# Minibinder substitutions against an HPt domain-containing protein

The binder covers a largely helical surface of an HPt domain-containing protein, where a hydrophobic patch of leucine, isoleucine, methionine and phenylalanine is bordered by charged and polar side chains. The 78-residue minibinder meets this surface with its first and third helices. All structures and effects described here come from computation rather than experiment.

Target sequence: MPGISHLDQAATQELRNIMGNEFALLVQTFIRDSAQRIEAIRSAVTGVDADALRRAAHSFKGSAGNMGAPRLAELCRSLEELGRVGDATSAFPLIDELVIEYGAVERELTALLR

Starting binder sequence: MNKDEIKEREEYLERIMKNLEKHLSPKEAKDFEDDFDEFFKELEKPDGDDEEEIVDVFSNMFNTLLEIIVKVRKKKKQ

Predicted structure:
């Protein structure tokens, strides 16, 4: 979605105000955590492990929402629901969307550190 | 995850925690420190080769920190 911010700019600015000099560390920590959650989601879907999918998506939904990435959080919510109902195999197209959205979020967060 | 990576992530989370304490009441800060101490105890368990368990502990610590940030944001709006 070209030209649309993937971050809630008001929420992101408040995070910067609260964290001050440590905002860069918060962003770096989120990026590392997110990479691990994405791999956990991929592994859960490949292994057809719906509960692992639910747990990983739930965790990522929490961090994405709190970092001000609402579409990323909504994709995580959808993956969590597939895990909750036991349908890990329907998750593949959502993983593709998740990776694309995460890349945009990471790019915008990283740009704030310059 | 090797021991150097674990220590680096502990240091990062501790720095974030210390920054957040500046915005908390003494009671809130004490409760927050108690939660964080419990997470650190889990990282010190003798079977530290379970990478999936270690990653989950760090993710939980990070989510807890983010929830505190959201709480601080709401207080500032008052």
């Amino acid at each position: 979605m070209p030209g649309i911010s993937h971050l809630d700019q008001a929420a992101t600015q408040e995070l910067r105000n609260i964290m001050g000099n440590e905002f860069a560390l918060l962003v770096q920590t989120f990026i590392r955590d997110s990479a691990q959650r994405i791999e956990a989601i991929r592994s859960a879907v490949t292994g057809v492990d719906a509960d692992a999918l639910r747990r990983a998506a739930h965790s990522f939904k929490g961090s994405a929402g709190n970092m001000g990435a609402p579409r990323l959080a909504e994709l995580c919510r959808s993956l969590e629901e597939l895990g909750r109902v036991g349908d890990a195999t329907s998750a593949f197209p959502l993983i593709d969307e998740l990776v694309i959205e995460y890349g945009a979020v990471e790019r915008e967060l990283t740009a704030l550190l310059r | 995850m090797n021991k150097d990576e674990i220590k680096e992530r502990e240091e990062y989370l501790e720095r974030i925690m210390k920054n957040l304490e500046k915005h908390l009441s003494p009671k809130e800060a004490k409760d927050f420190e108690d939660d964080f101490d419990e997470f650190f105890k889990e990282l010190e368990k003798p079977d530290g080769d379970d990478e999936e368990e270690i990653v989950d502990v760090f993710s939980n610590m990070f989510n807890t920190l983010l929830e505190i940030i959201v709480k601080v944001r709401k207080k500032k709006k008052q």

Every substitution is in the binder. Each variant is compared with the parent sequence, meaning the best design so far.

## Glutamate 8 to serine, serine 59 to arginine

Glu8 in helix 1 forms a salt bridge with target Arg32, and binder Ser59 in helix 3 hydrogen bonds to target Asp33. Predicted affinity falls sharply, and no reliable binding arrangement emerges. Losing the bridge or placing arginine near target Arg37 could be responsible.

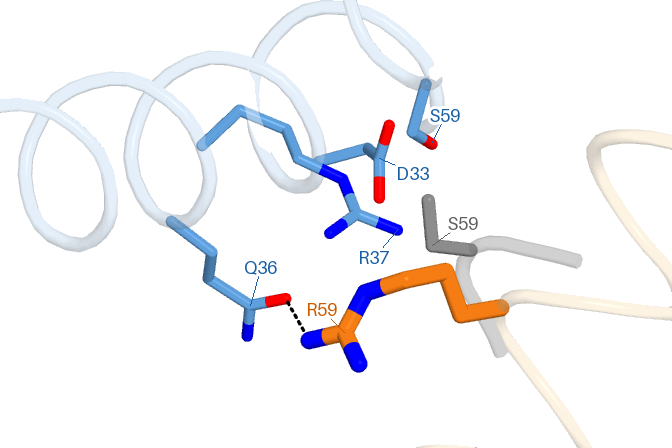
Serine 59 to arginine near target Asp33 and Arg37, with the old side chain gray, the new one orange and target residues blue. Each close-up shows one of several predicted models, with close polar atoms joined by dashes; the text counts only contacts that most of the models share.

## Arginine 9 to leucine, tyrosine 12 to histidine, leucine 20 to methionine, phenylalanine 62 to tryptophan

In helix 1, Arg9 contacts target Arg32 and Gln36, Tyr12 touches target Leu25, and Leu20 touches target Met19. Phe62 in helix 3 lies against target Leu26, Thr29, Phe30 and Asp33. The variant ranks far worse and cannot be placed with confidence. Tryptophan may crowd its site, but the four effects cannot be separated.

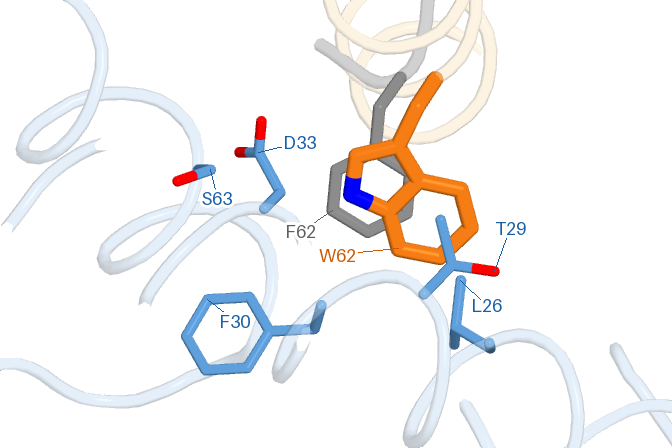
Phenylalanine 62 to tryptophan among target Leu26, Thr29, Phe30 and Asp33.

## Asparagine 63 to aspartate

Asn63 in helix 3 hydrogen bonds to the backbone and side chain of target Ser59. Computed binding goes down. Asp63 trades those bonds for a salt bridge with target Arg37. Aspartate lacks the amide's hydrogen bond donor, and in this background the new charge pair apparently does not compensate.

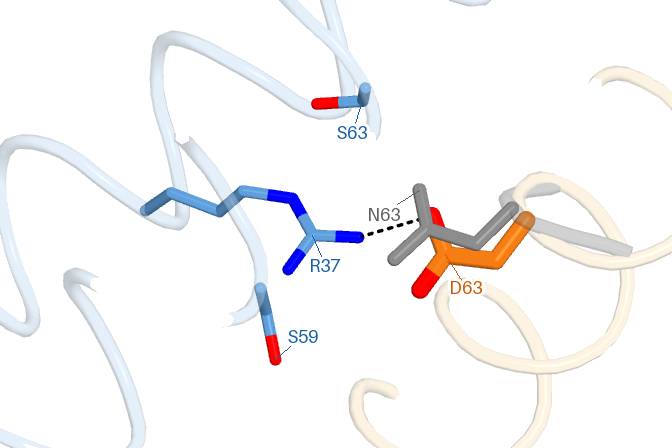
Asparagine 63 to aspartate with target Arg37, Ser59 and Ser63.

## Arginine 15 to tyrosine, phenylalanine 62 to methionine, asparagine 63 to glutamate, valine 70 to alanine

Arg15 in helix 1 pairs with target Glu22 and touches target Leu25. In helix 3, Phe62 covers the patch around target Phe30, Asn63 bonds to target Ser59, and Val70 touches target Asn66. The combination is expected to reduce affinity greatly. The modelled complex becomes uncertain, perhaps because polar and hydrophobic contacts are disturbed together.

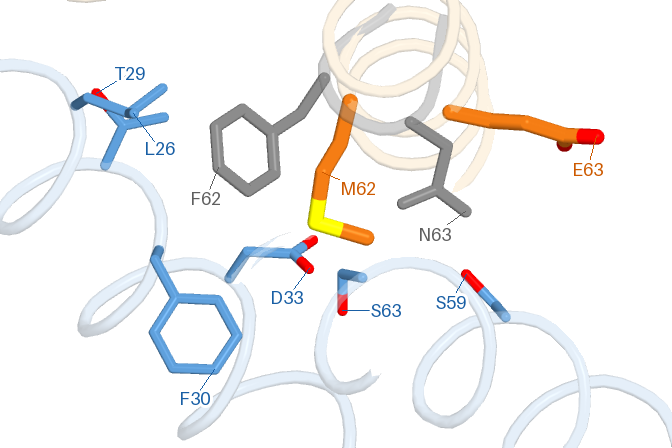
Phenylalanine 62 to methionine and asparagine 63 to glutamate, overlaid on the parent's pose near target Phe30 and Ser59.

## Isoleucine 69 to phenylalanine

Ile69 in helix 3 rests on target Leu15, Met19 and Leu26. The variant ranks about level and is not kept. The ring instead meets target Glu14, Leu15 and Ile18, while binder Arg73 loses contact with target Ile18. Packing seems to be relocated without being improved.

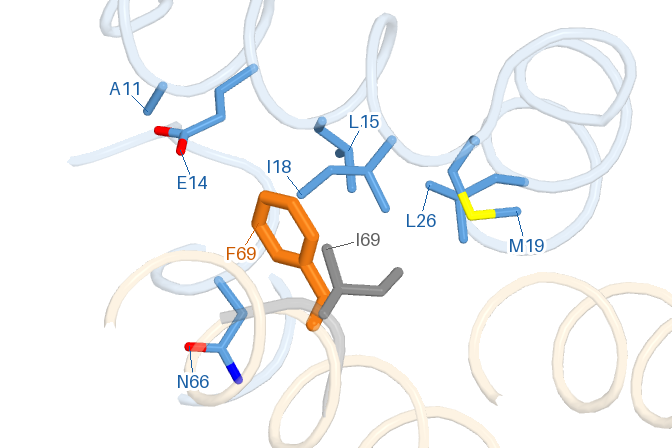
Isoleucine 69 to phenylalanine among target Glu14, Leu15, Ile18 and Met19.

## Leucine 20 to tyrosine

Leu20 sits against target Met19. With this substitution alone, predicted affinity falls steeply and the binder has no dependable placement. The space beside the methionine may be too tight or too nonpolar for a rigid ring bearing a hydroxyl.

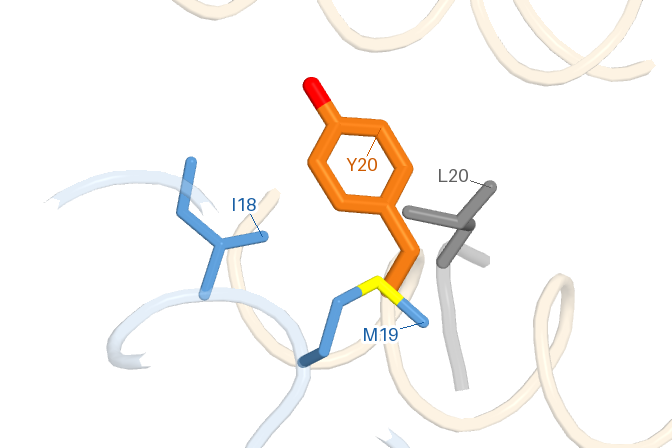
Leucine 20 to tyrosine beside target Ile18 and Met19.

## Isoleucine 16 to valine, valine 55 to isoleucine

Ile16 in helix 1 contacts target Met19, Leu25 and Leu26, and Val55 in helix 3 touches target Gln36. The pair is computed to be unfavorable. Ile55 keeps its partner, but Val16 reaches only the methionine. Binder Tyr12 gains a hydrogen bond to the target backbone, binder Asn19 and His23 lose theirs, and the Glu8 bridge breaks. Valine is probably too short to span the patch.

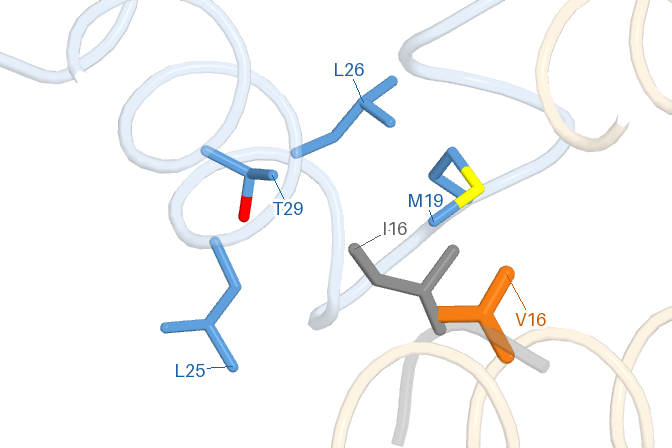
Isoleucine 16 to valine with target Met19, Leu25 and Leu26.

## Valine 70 to histidine

Val70 leans on target Asn66. Computed binding is essentially unchanged, so the parent sequence stays. His70 only grazes that asparagine, suggesting that the contact contributes little.

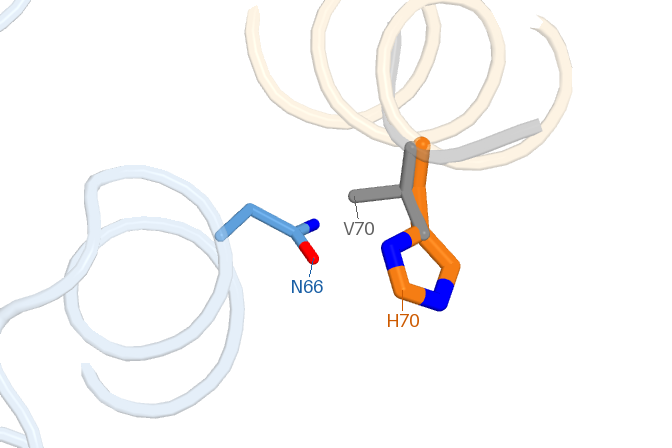
Valine 70 to histidine beside target Asn66.

## Arginine 9 to isoleucine

Arg9 lies against target Arg32, despite their like charges, and hydrogen bonds to target Gln36. The variant ranks worse. Ile9 still touches the arginine but cannot make the hydrogen bond. Binder Phe58 gains contact with target Thr29, while the Glu8 bridge and some packing by binder Arg15 and Ile16 disappear. These losses seem to outweigh any relief from repulsion.

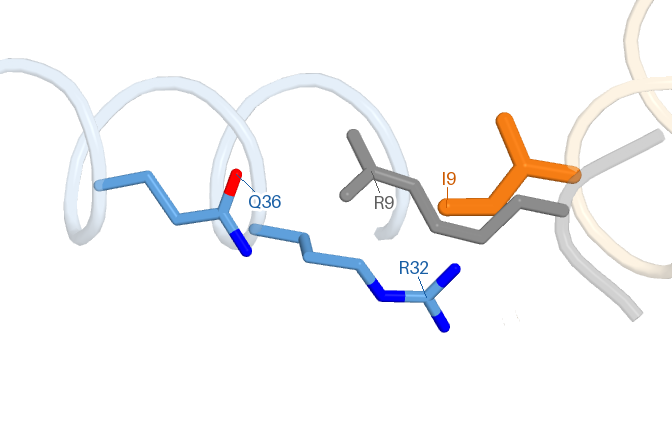
Arginine 9 to isoleucine with target Arg32 and Gln36.

## Isoleucine 16 to leucine

The parent sequence is still the starting one, with Ile16 on target Met19, Leu25 and Leu26. Predicted affinity rises, and the substitution is carried forward. Leu16 contacts target Leu25, Leu26 and Thr29. Leucine matches isoleucine in size but branches farther from the backbone and generally suits helices better, so shape or helix stability may explain the gain.

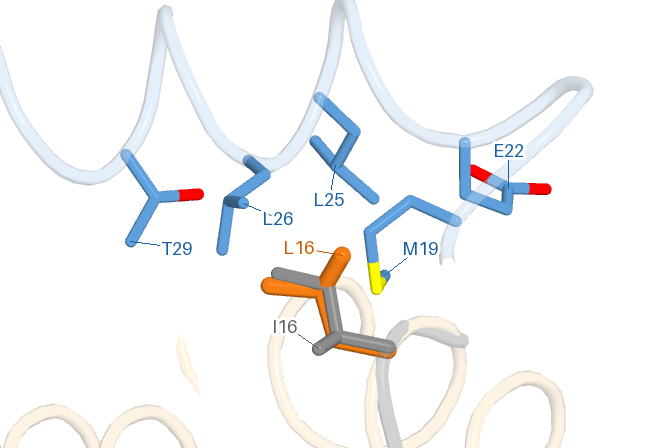
Isoleucine 16 to leucine among target Met19, Leu25, Leu26 and Thr29.

## Tyrosine 12 to glutamate, asparagine 19 to histidine

Tyr12 now touches target Leu25, Thr29 and Arg32. Asn19, also in helix 1, contacts target Met19 and Glu22 and hydrogen bonds to the methionine's backbone. This variant ranks better and becomes the parent sequence.

Glu12 stays on target Leu25 and takes over from Glu8 in pairing with target Arg32. His19 keeps the asparagine's contacts and adds a hydrogen bond to the backbone of target Ile18. Either new interaction may account for the gain, even though Arg9 loses its bond to target Gln36 and Leu16 leaves target Thr29.

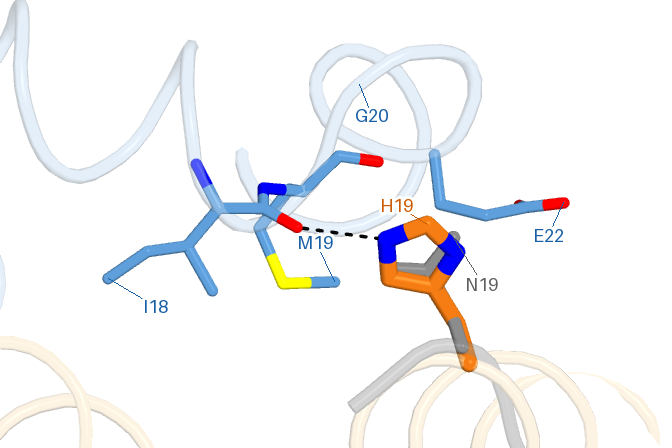
Asparagine 19 to histidine with target Ile18, Met19, Gly20 and Glu22.

## Glutamate 12 to glutamine, leucine 13 to phenylalanine, leucine 16 to lysine, lysine 77 to isoleucine

Glu12 pairs with target Arg32, Leu13 brushes target Thr29, and Leu16 covers target Leu25 and Leu26. Lys77 in helix 3 has no lasting contact. Computed binding goes down sharply, leaving no trustworthy model of the complex. A charge on the hydrophobic patch and the loss of a salt bridge are plausible causes, though neither is isolated.

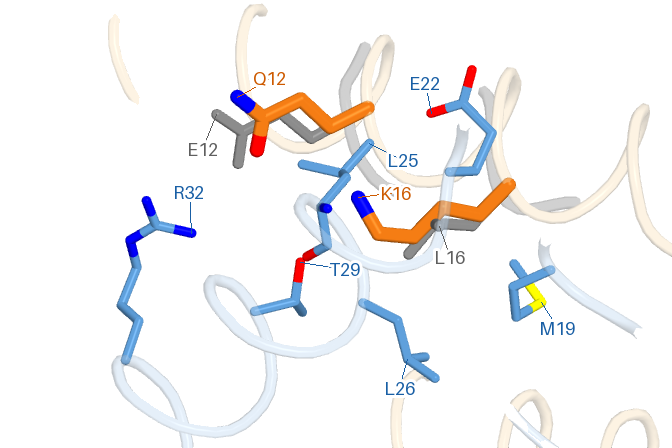
Leucine 16 to lysine and glutamate 12 to glutamine, overlaid on the parent's pose near target Leu25, Leu26 and Arg32.

## Phenylalanine 36 to methionine, asparagine 63 to aspartate, arginine 73 to lysine, lysine 76 to arginine

Phe36 in helix 2 makes no consistent target contact. In helix 3, Asn63 now bonds to target Arg37 and Ser59, Arg73 pairs with target Glu14 and touches target Ile18, and Lys76 grazes that isoleucine. The set is expected to enhance affinity, and all four substitutions are kept.

Asp63 forms a salt bridge with target Arg37, Arg76 settles against target Ile18, and Lys73 touches target Glu14 without a bridge. Met36 remains unengaged, and binder Leu66, Ile69 and Val70 lose some packing. Since Asp63 alone ranks worse in the starting sequence, the gain may depend on its companions or on the changed background.

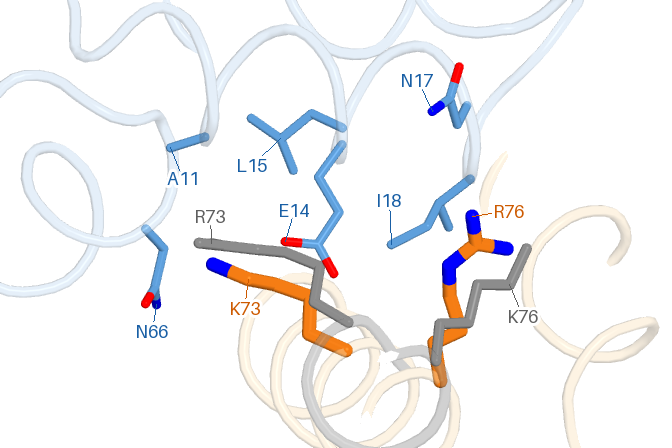
Arginine 73 to lysine and lysine 76 to arginine near target Glu14, Asn17 and Ile18.

## Aspartate 4 to glutamate, arginine 9 to glutamine, glutamate 53 to glycine, serine 59 to glutamine

Asp4 in helix 1 and Glu53 in helix 3 lack stable target contacts. Arg9 touches target Arg32, and binder Ser59 bonds to target Asp33. Predicted affinity holds about steady, and the variant is not adopted. Gln9 still touches target Arg32, while Gln59 gives up the hydrogen bond to lie against target Arg37. Arg9 may be more replaceable now that its own hydrogen bond is gone.

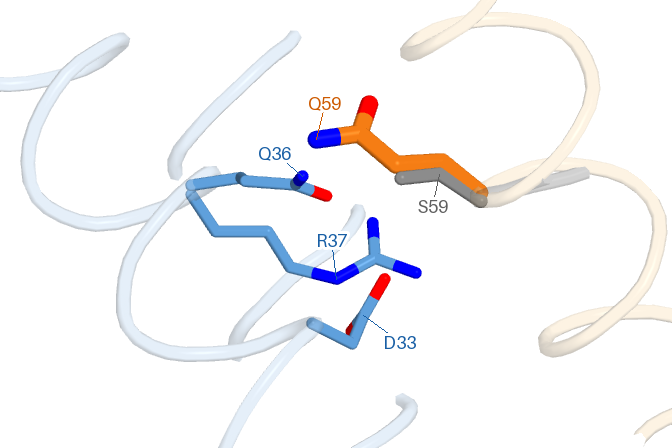
Serine 59 to glutamine with target Asp33, Gln36 and Arg37.

## Arginine 9 to isoleucine, serine 59 to phenylalanine

Binder Arg9 and Ser59 again start on target Arg32 and Asp33, respectively. The ranking hardly moves, and the parent sequence stands. Ile9 keeps its contact, while Phe59 spreads over target Asp33, Gln36 and Arg37, bonding to the last through its own backbone. The added packing may simply offset the lost serine bond.

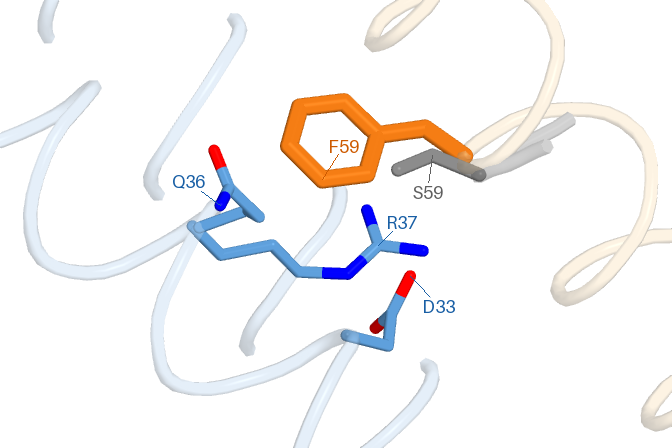
Serine 59 to phenylalanine with target Asp33, Gln36 and Arg37.

## Aspartate 37 to asparagine, valine 55 to isoleucine

Asp37 in helix 2 has no regular target partner, and Val55 touches target Gln36. The pair is computed to be roughly neutral and is not retained. Ile55 makes the same contact, so its extra carbon apparently adds little. This suggests that Val16 is the costly change in the earlier variant containing Ile55.

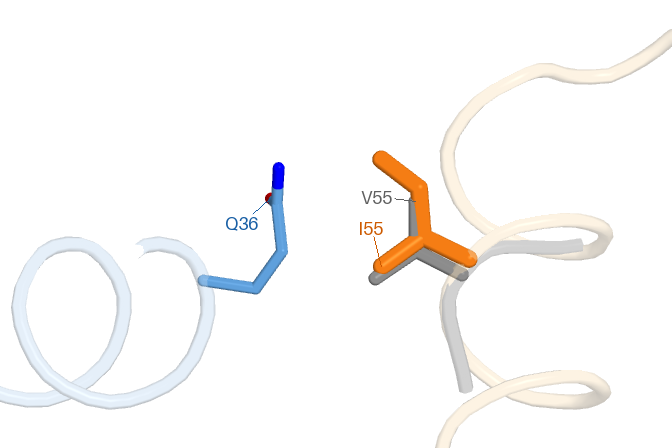
Valine 55 to isoleucine beside target Gln36.

## The resulting binder and the target's preferences

The best design carries Glu12, Leu16, His19, Met36, Asp63, Lys73 and Arg76. It ranks far better than the start, and its interface is predicted with confidence.

Final binder sequence: MNKDEIKEREEELERLMKHLEKHLSPKEAKDFEDDMDEFFKELEKPDGDDEEEIVDVFSNMFDTLLEIIVKVKKKRKQ

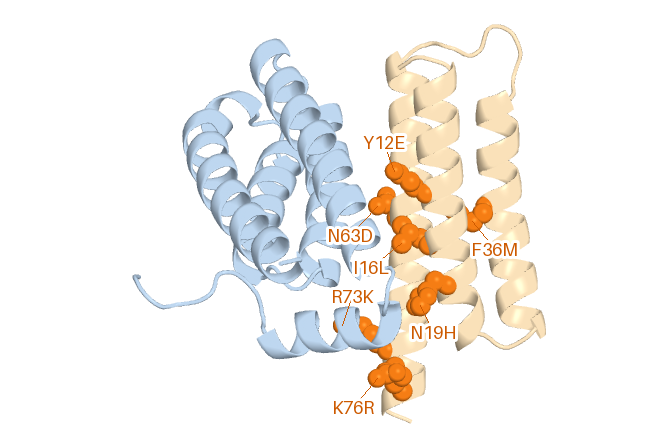
The final complex, with the target pale blue, the binder pale orange and side chains that differ from the start as orange spheres.

The predictions favor a hydrophobic center, with binder Leu16 on target Leu25 and Leu26, binder Leu20 on target Met19, and binder Phe62 and Ile69 around target Leu26. At the rim they favor complementary charges, pairing binder Glu12 and Arg15 with target Arg32 and Glu22, and hydrogen bonding side chains at binder positions 19 and 23 that reach the backbone of target Ile18. Binder Asp63 opposite target Arg37 and binder Arg76 on target Ile18 are supported only in combination.

The predictions argue against tyrosine at binder position 20 and probably against a shorter or charged residue at 16. Arginine at 59 and replacements for Phe62 warrant caution, though they appear only alongside other substitutions. Extra bulk at 55, 69 or 70 brings no computed gain.